# Questions at a Strand-Faced Site: Designing a Binder for a Ferroxidase

How does a small helical protein hold on to a surface that is greasy in one place, polar in the next and charged a step away? That is the chemical problem here. The target is a ferroxidase, an iron-oxidizing enzyme, from the truffle family Tuberaceae, and the sequence shown may be one domain of it. The binder is a minibinder of 77 residues. Structures and binding effects alike are computed in this document; none has been measured.

Target sequence: MFRHTLCRLRPKPTSLILPILTRAIVHRATLPLQLSAKVSSSRFFQPRKFPTQPAPPELLDINLYHKIADESLEILYGAFERLTEDRDDVDVEFNSGVLTFVHPNGTYIINKQPFNKQIWLSSPVSGPKRYDWDGEDWVSARDGSRIKELLEEEIGIKVAFVDLNL

Starting binder sequence: MSRRDQRIAAMLAQLREMLDFMEAFDGDPEQQRQMYETIRRMLLRLADEARNPVLAEEIAAKLRRLDEIYRRQQARQ

Folding the sequences together gives this model.
Amino acid sequence: MFRHTLCRLRPKPTSLILPILTRAIVHRATLPLQLSAKVSSSRFFQPRKFPTQPAPPELLDINLYHKIADESLEILYGAFERLTEDRDDVDVEFNSGVLTFVHPNGTYIINKQPFNKQIWLSSPVSGPKRYDWDGEDWVSARDGSRIKELLEEEIGIKVAFVDLNL
Amino acid sequence: MSRRDQRIAAMLAQLREMLDFMEAFDGDPEQQRQMYETIRRMLLRLADEARNPVLAEEIAAKLRRLDEIYRRQQARQ
């Protein structure tokens, strides 16, 4: 139960010295969260002793991230490979965690970005995308779109990421 | 442009995004080292594959940028 209302503060122009409002209109990175959670991970940091309480469940463990991301890329590779069986104007390679898909639109690159637990996609049509795993899909924090929607709209394939987080 | 060249160019665009991310990264030194090694392996693989001299020079420029970013990160530790 909860309120979904975040406190959205608009910065006020402060002084007349800057008529430009660049002052840090924070465009509300609504993805929250990352920034509030942690301040002190490292350090010189003392090595964390084993935590007394587990992290909140919505934080994705790095090992689980790799499993989910690797299985997701295998699903995408399979879908692109099936498309190459039906068309001679597409091609796909999957090497070292990087999926490369050549299409009449241009070349798509999809790869893991473990350091922020994302999958990155470069579209020749709609530009770069960065997706987070939300428990069911890869979703852009920027606009809420899902990678499967981009693939359906731009390439015409349907994919589902089933059984990745069992 | 050949299919190989198109793929290398698309990879270089993605690698530019990864270099921009690394340059802004303020994490621990082991994570910085892993980013360096990951990007370096990708660039070296492209260097072995490239046949187009313009793309080969772009790969070399990104390798130099990678080394410069990492050197600055190490100097801040």

The target offers mostly strand residues. Val98, Val102 and Ile109 are greasy, Trp120 is broad and aromatic, Asn111 and Ser122 are polar, and Glu93 and Arg130 carry opposite charges. A loop adds Pro114, Phe115 and Asn116.

In the starting model, the binder's helix 1 does most of the work. Its Arg7 pairs with target Glu93, its Ala10 and Met11 rest on Ile109, and its Glu17 pairs with Arg130. The binder's helix 2 reaches Phe115 through Gln34 and Met35. Each variant below is compared with the parent sequence, meaning the best design so far.

## 1. Q14H and Q31L

What happens when two glutamines are replaced together? On the binder's helix 1, Gln14 lies against target Ile109 and hydrogen-bonds to Asn111. On helix 2, Gln31 only grazes Phe115. The replacements are histidine at 14 and leucine at 31.

Prediction: the pair is expected to help, and it becomes the parent sequence. His14 keeps Ile109 and Asn111 and adds Trp120 and Ser122, while Leu31 now sits firmly against Phe115. A plausible reason is that an aromatic, polar ring suits mixed surroundings and a greasy side chain suits Phe115, but the two effects are not separated.

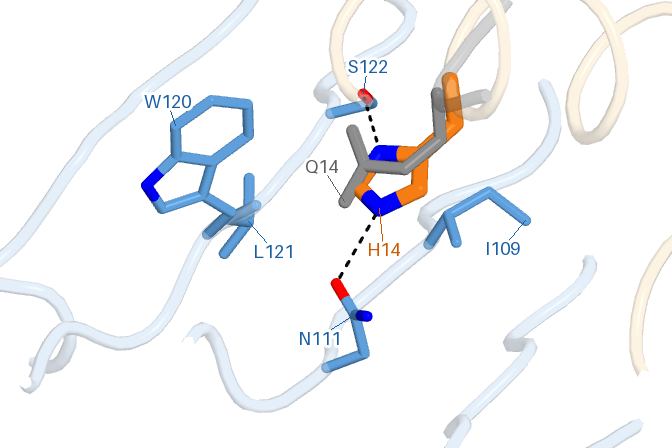
Close-up of Q14H, with the old side chain in gray, the new one in orange, and target residues Ile109, Asn111, Trp120, Leu121 and Ser122 in blue. Only one of the repeated predictions is pictured each time, with dashes for its possible hydrogen bonds; the text goes by what most predictions agree on, which may be fewer bonds.

## 2. F21Y

Can one hydroxyl group matter? The binder's Phe21, on helix 1, touches target residues Phe115, Asn116 and Trp120. The replacement, tyrosine, keeps the ring and adds a polar tip.

Prediction: the variant is favored by the calculation and is carried forward. Tyr21 hydrogen-bonds to Asn116 and stays on Trp120, though it gives up Phe115. The pose shifts, and the binder's Met42 loses its contact with Val98. The gain probably reflects the hydroxyl finding a polar partner.

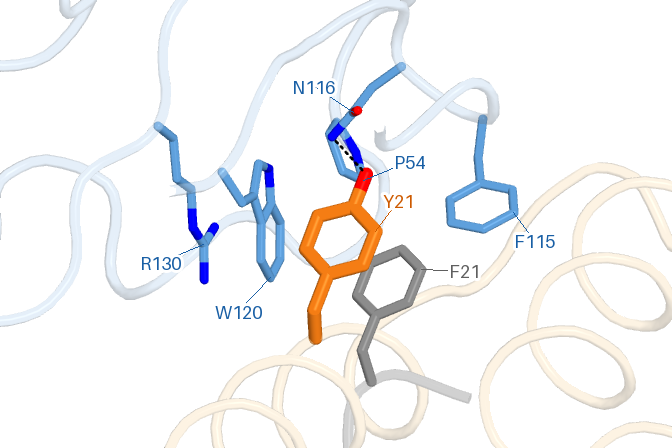
Close-up of F21Y with target residues Pro54, Phe115, Asn116, Trp120 and Arg130.

## 3. R45I

Does a residue at the rim need its charge? Arg45, on the binder's helix 2, makes only slight contact with target Asn95. Isoleucine replaces a long, charged side chain with a shorter, greasy one.

Prediction: the variant is much less likely to bind, by the model, so the parent sequence stands. Ile45 merely brushes Ser96. The pose shifts, and elsewhere Arg7 gains Val102 and Met42 gains Val98, yet these additions do not rescue the result. One inference is that a greasy side chain gains little beside polar residues.

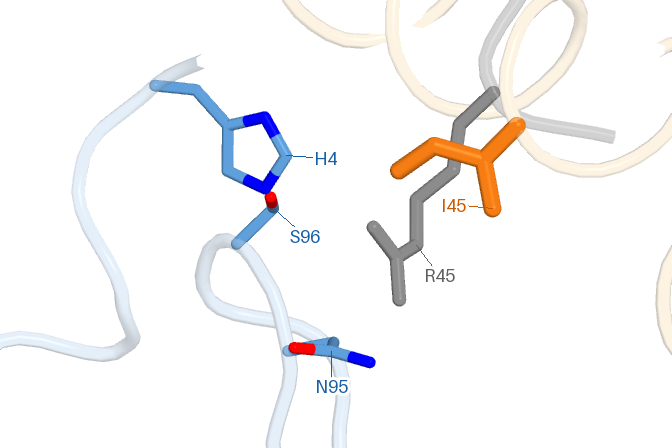
Close-up of R45I with target residues His4, Asn95 and Ser96.

## 4. M35L

Are two greasy side chains interchangeable? Met35, on the binder's helix 2, lies against target Phe115. Leucine is similarly nonpolar, but branched and less flexible.

Prediction: the replacement is strongly disfavored by the calculation, and methionine remains. Leu35 still touches Phe115, so the listed contacts do not explain the drop. The difference in shape is a possible cause, no more than that.

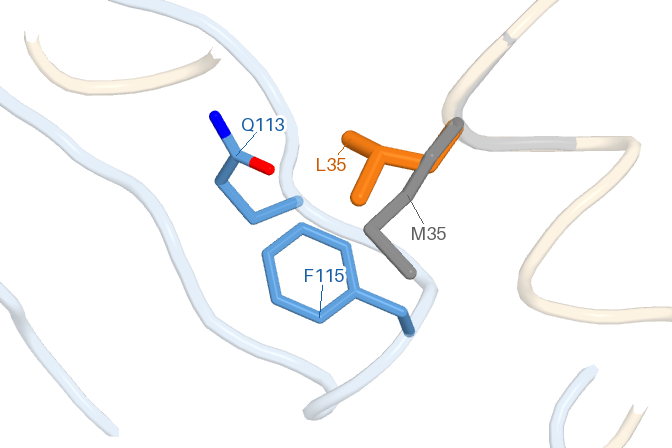
Close-up of M35L, the old binder laid onto the new pose, with target residues Gln113 and Phe115.

## 5. D28E, Q34M and E37Q

What do three changes do at once? Asp28, in the binder's loop, and Glu37, on helix 2, have no steady contact with the target. Gln34, also on helix 2, makes slight contact with Phe115. The replacements are glutamate, glutamine and methionine, respectively at 28, 37 and 34.

Prediction: the trio is expected to help, and all three changes enter the parent sequence. Met34 now rests on Pro114 and Phe115, whereas positions 28 and 37 still lack steady contacts. Tyr21 also reaches Phe115, and Met42 reaches Val98. Greasy Met34 beside a proline and an aromatic ring offers a likely reason, but no variant isolates it.

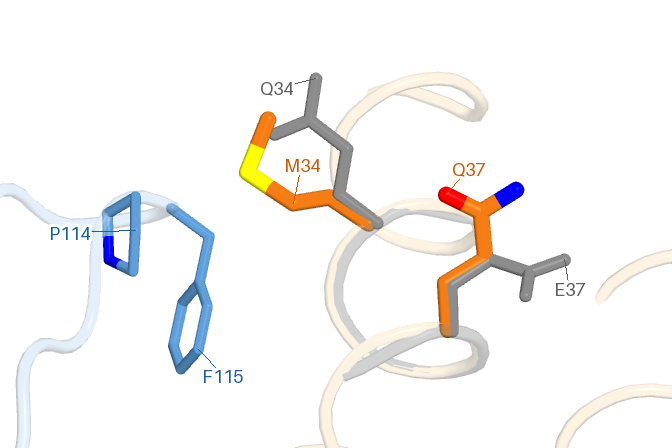
Close-up of Q34M and E37Q, the old binder laid onto the new pose, with target residues Pro114 and Phe115.

## 6. L31W

If leucine touches an aromatic residue, would a larger aromatic side chain do more? Leu31, on the binder's helix 2, lies against target Phe115. Tryptophan is far bulkier.

Prediction: the variant is expected to hurt badly, and Leu31 stays. The model does not settle on a trustworthy placement, so its new contacts cannot be read. Excess bulk is the simplest inference.

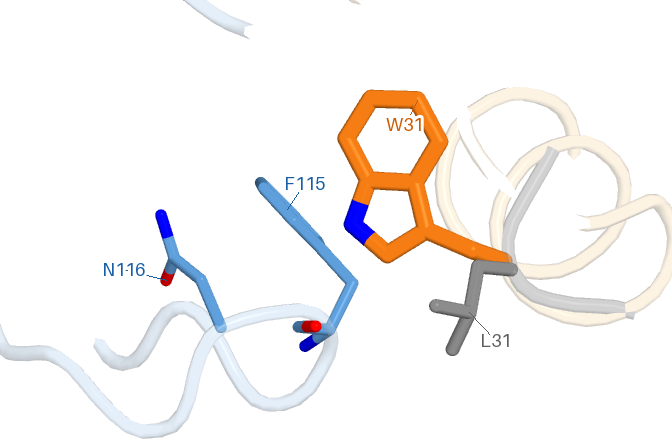
Close-up of L31W, the variant laid onto the parent's pose, with target residues Phe115 and Asn116.

## 7. E17H

What if an acidic side chain gives way to a ring? In the current parent sequence, Glu17 on the binder's helix 1 touches target Pro128; the pairing with Arg130 seen in the starting model is no longer listed. Histidine is the replacement.

Prediction: the variant is more likely to bind, by the model, and joins the parent sequence. His17 keeps Pro128. The pose shifts, bringing Tyr21 against Arg130 and the loop residue Phe25 against Phe115. The benefit may come from these neighbors, since the contact at position 17 itself is unchanged.

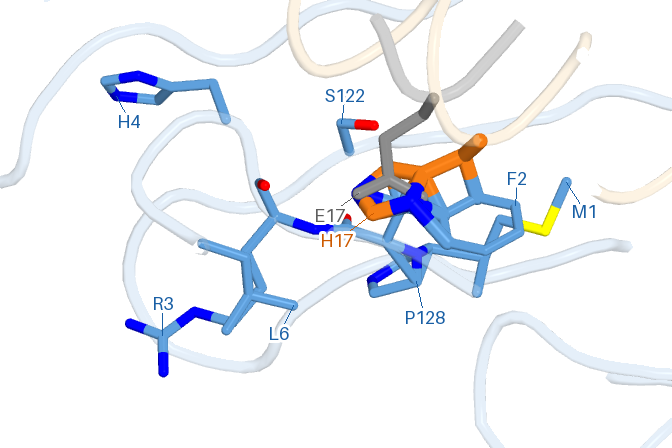
Close-up of E17H with target residues Met1, Phe2, Arg3, His4, Leu6, Ser122 and Pro128.

## 8. M18F

Would an aromatic ring improve on methionine beside tryptophan? Met18, on the binder's helix 1, lies against target Trp120. Phenylalanine brings a rigid ring.

Prediction: the replacement is strongly disfavored by the calculation, and Met18 remains. Phe18 touches Gln113, Phe115 and Trp120, more of the target than before, but the pose shifts and Phe25 loses Phe115. Perhaps the rigid ring fits only by displacing its neighbors.

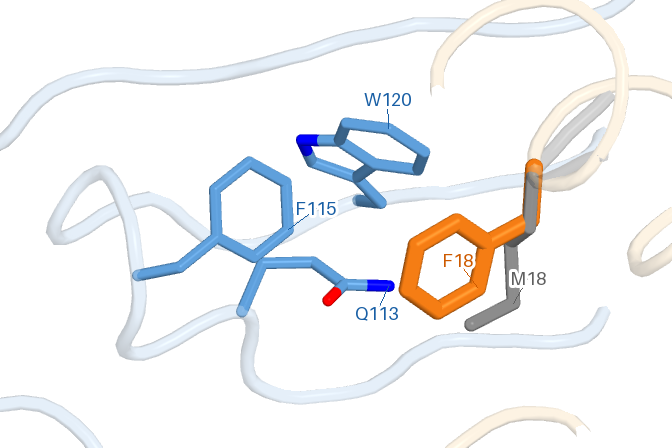
Close-up of M18F, the old binder laid onto the new pose, with target residues Gln113, Phe115 and Trp120.

## 9. T38I and R45Y

Can two lightly engaged positions be made to grip? On the binder's helix 2, Thr38 grazes target Gln113 and Arg45 grazes Ser96. The replacements are isoleucine at 38 and tyrosine at 45.

Prediction: the pair is expected to hurt severely, and neither change is kept. Ile38 does rest on Pro114, but Tyr45 makes only slight contact with Asn95. The pose shifts and Phe25 again leaves Phe115, which may contribute to the loss. Blame cannot be divided between the two.

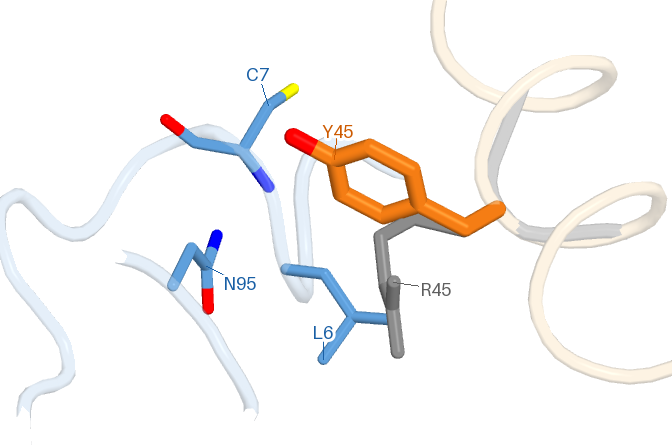
Close-up of R45Y, the old binder laid onto the new pose, with target residues Leu6, Cys7 and Asn95.

## 10. F25Y and M35L

How does leucine at 35 fare alongside a new hydroxyl at 25? The binder's Phe25, in the loop, and Met35, on helix 2, both touch target Phe115. The replacements are tyrosine and leucine.

Prediction: the pair is less likely to bind, by the model, and the parent sequence is unchanged. Both new side chains still touch Phe115, so contacts alone do not account for the result. Leucine at 35 also fared poorly by itself, while the share due to Tyr25 remains unknown.

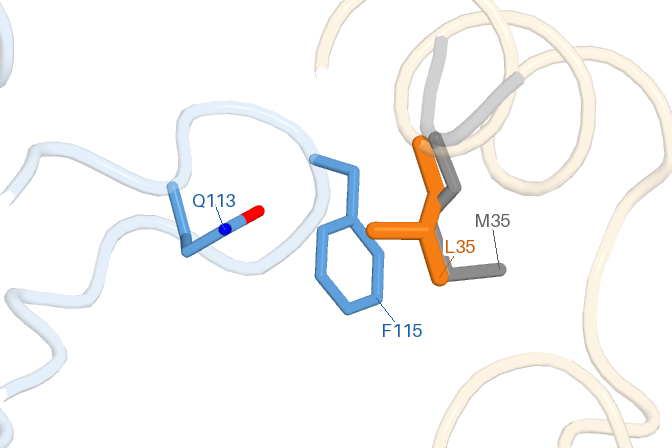
Close-up of M35L with target residues Gln113 and Phe115.

## 11. T38S

Does losing one methyl group matter here? Thr38, on the binder's helix 2, makes slight contact with target Gln113. Serine keeps the hydroxyl but is smaller.

Prediction: the calculation finds essentially no change, and Thr38 is retained. Ser38 has no steady contact with the target. Since little was touching before, little may have been lost.

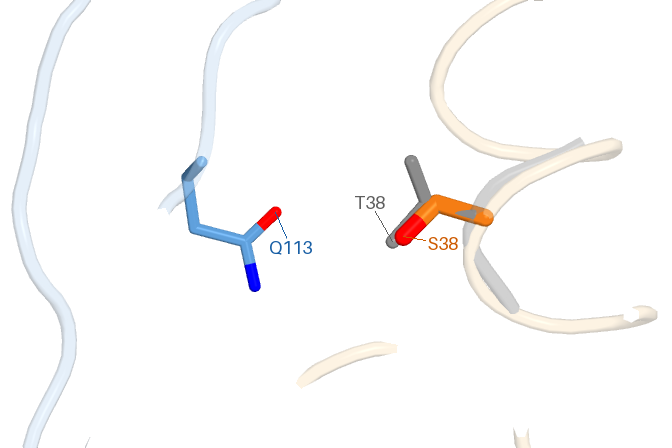
Close-up of T38S with target residue Gln113.

## 12. L31F

Is a smaller aromatic ring than tryptophan acceptable at 31? The binder's Leu31 still lies on helix 2 against target Phe115, and phenylalanine now takes its place.

Prediction: the variant is expected to hurt greatly, so leucine stays. Phe31 keeps the contact with Phe115, but the pose shifts. A ring may still be too large or too rigid for this spot.

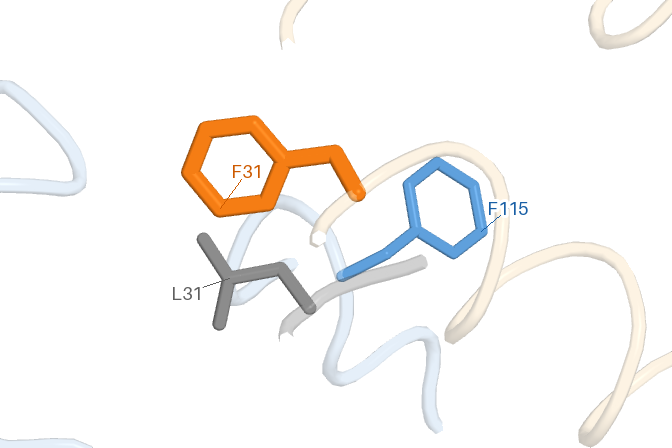
Close-up of L31F with target residue Phe115.

## 13. R45N

What if position 45 loses its charge but stays polar? Arg45, on the binder's helix 2, grazes target Ser96. Asparagine is shorter and neutral.

Prediction: the model sees the variant as about equal to the parent sequence, which keeps arginine. Asn45 makes the same slight contact with Ser96. The charge therefore seems dispensable here, perhaps because a polar side chain still suits these surroundings.

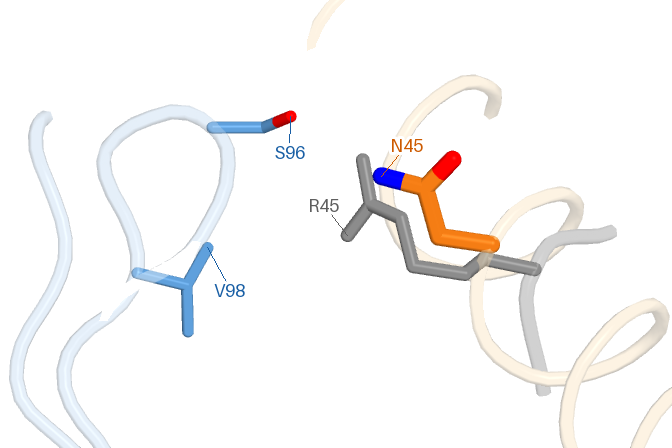
Close-up of R45N with target residues Ser96 and Val98.

## 14. L31Y

Could a hydroxyl make an aromatic ring welcome at 31? The binder's Leu31, on helix 2, touches target Phe115. Tyrosine adds both a ring and a polar group.

Prediction: the replacement is heavily disfavored by the calculation, and Leu31 remains. Tyr31 still meets Phe115, but the pose shifts. As with the other rings tried here, size is the likely difficulty, and the hydroxyl does not offset it.

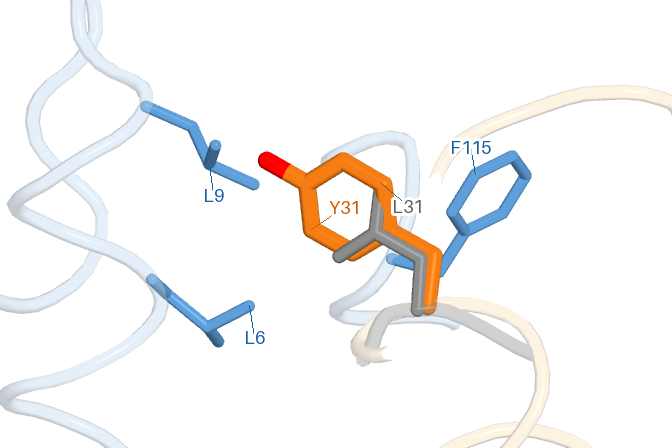
Close-up of L31Y, the old binder laid onto the new pose, with target residues Leu6, Leu9 and Phe115.

## 15. H17D

Does position 17 care about an acidic side chain? His17, on the binder's helix 1, lies against target Pro128. Aspartate is smaller and negatively charged.

Prediction: the variant comes out level with the parent sequence, and histidine is kept. Asp17 only grazes Trp120, Ser122 and Pro128, and the pose shifts. Lighter contact without a clear penalty suggests that this position is tolerant.

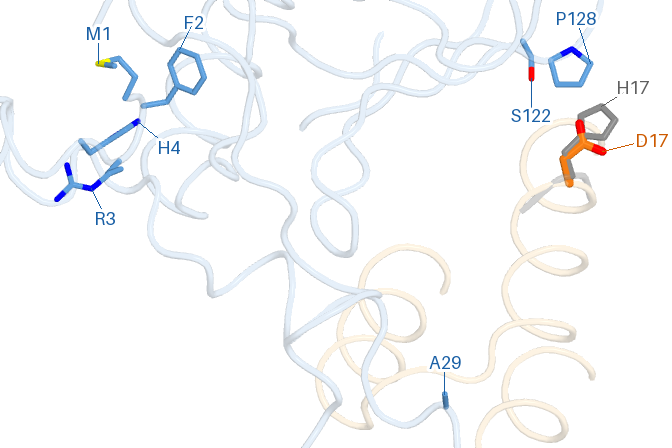
Close-up of H17D with target residues Met1, Phe2, Arg3, His4, Ala29, Ser122 and Pro128.

## What this target wants from a binder

The best design overall is the parent sequence after E17H. It carries Q14H, E17H, F21Y, D28E, Q31L, Q34M and E37Q, and is predicted to bind far better than the starting design.

Final binder sequence: MSRRDQRIAAMLAHLRHMLDYMEAFDGEPELQRMMYQTIRRMLLRLADEARNPVLAEEIAAKLRRLDEIYRRQQARQ

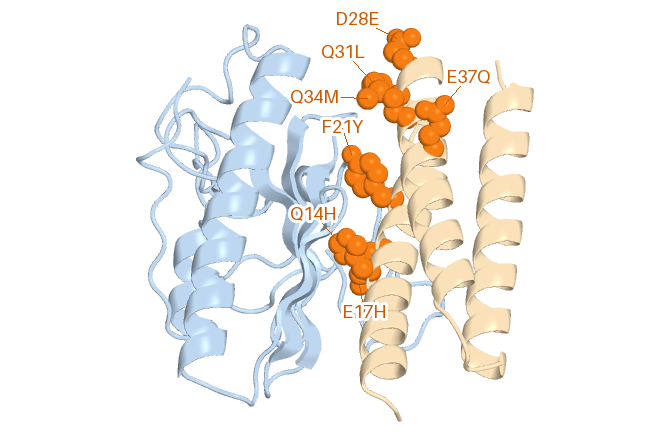
The whole final complex, with the target in pale blue, the binder in pale orange, and side chains that differ from the start as orange spheres.

The predictions favor two kinds of grip. Along helix 1, Arg7 pairs with target Glu93, Ala10 and Met11 cover Ile109, and His14 combines greasy contacts with hydrogen bonds to Asn111 and Ser122. Arg7, Ala10 and Met11 are never varied, so their importance is inferred from contacts alone. Tyrosine is favored over phenylalanine at 21, where it ends beside Phe115, Trp120 and Arg130.

Around target Phe115, the predictions favor flexible or compact greasy side chains from helix 2: leucine at 31, methionine at 35 and, with less certainty, methionine at 34. Leu31 and Met34 arrived with other changes, so their separate benefits are unproven. The warning at 31 is clearer, because tryptophan, phenylalanine and tyrosine all fare far worse than leucine. Methionine is also preferred to phenylalanine at 18 and to leucine at 35.

The rim asks for less. Position 45 accepts arginine or asparagine, but isoleucine is strongly disfavored; position 38 accepts threonine or serine. The poor result for isoleucine at 38 with tyrosine at 45 cannot be assigned to either. Position 17 tolerates histidine or aspartate.

The broader lesson is to match size as well as greasiness. Touching more of the target, or keeping the same contact, does not guarantee a better prediction.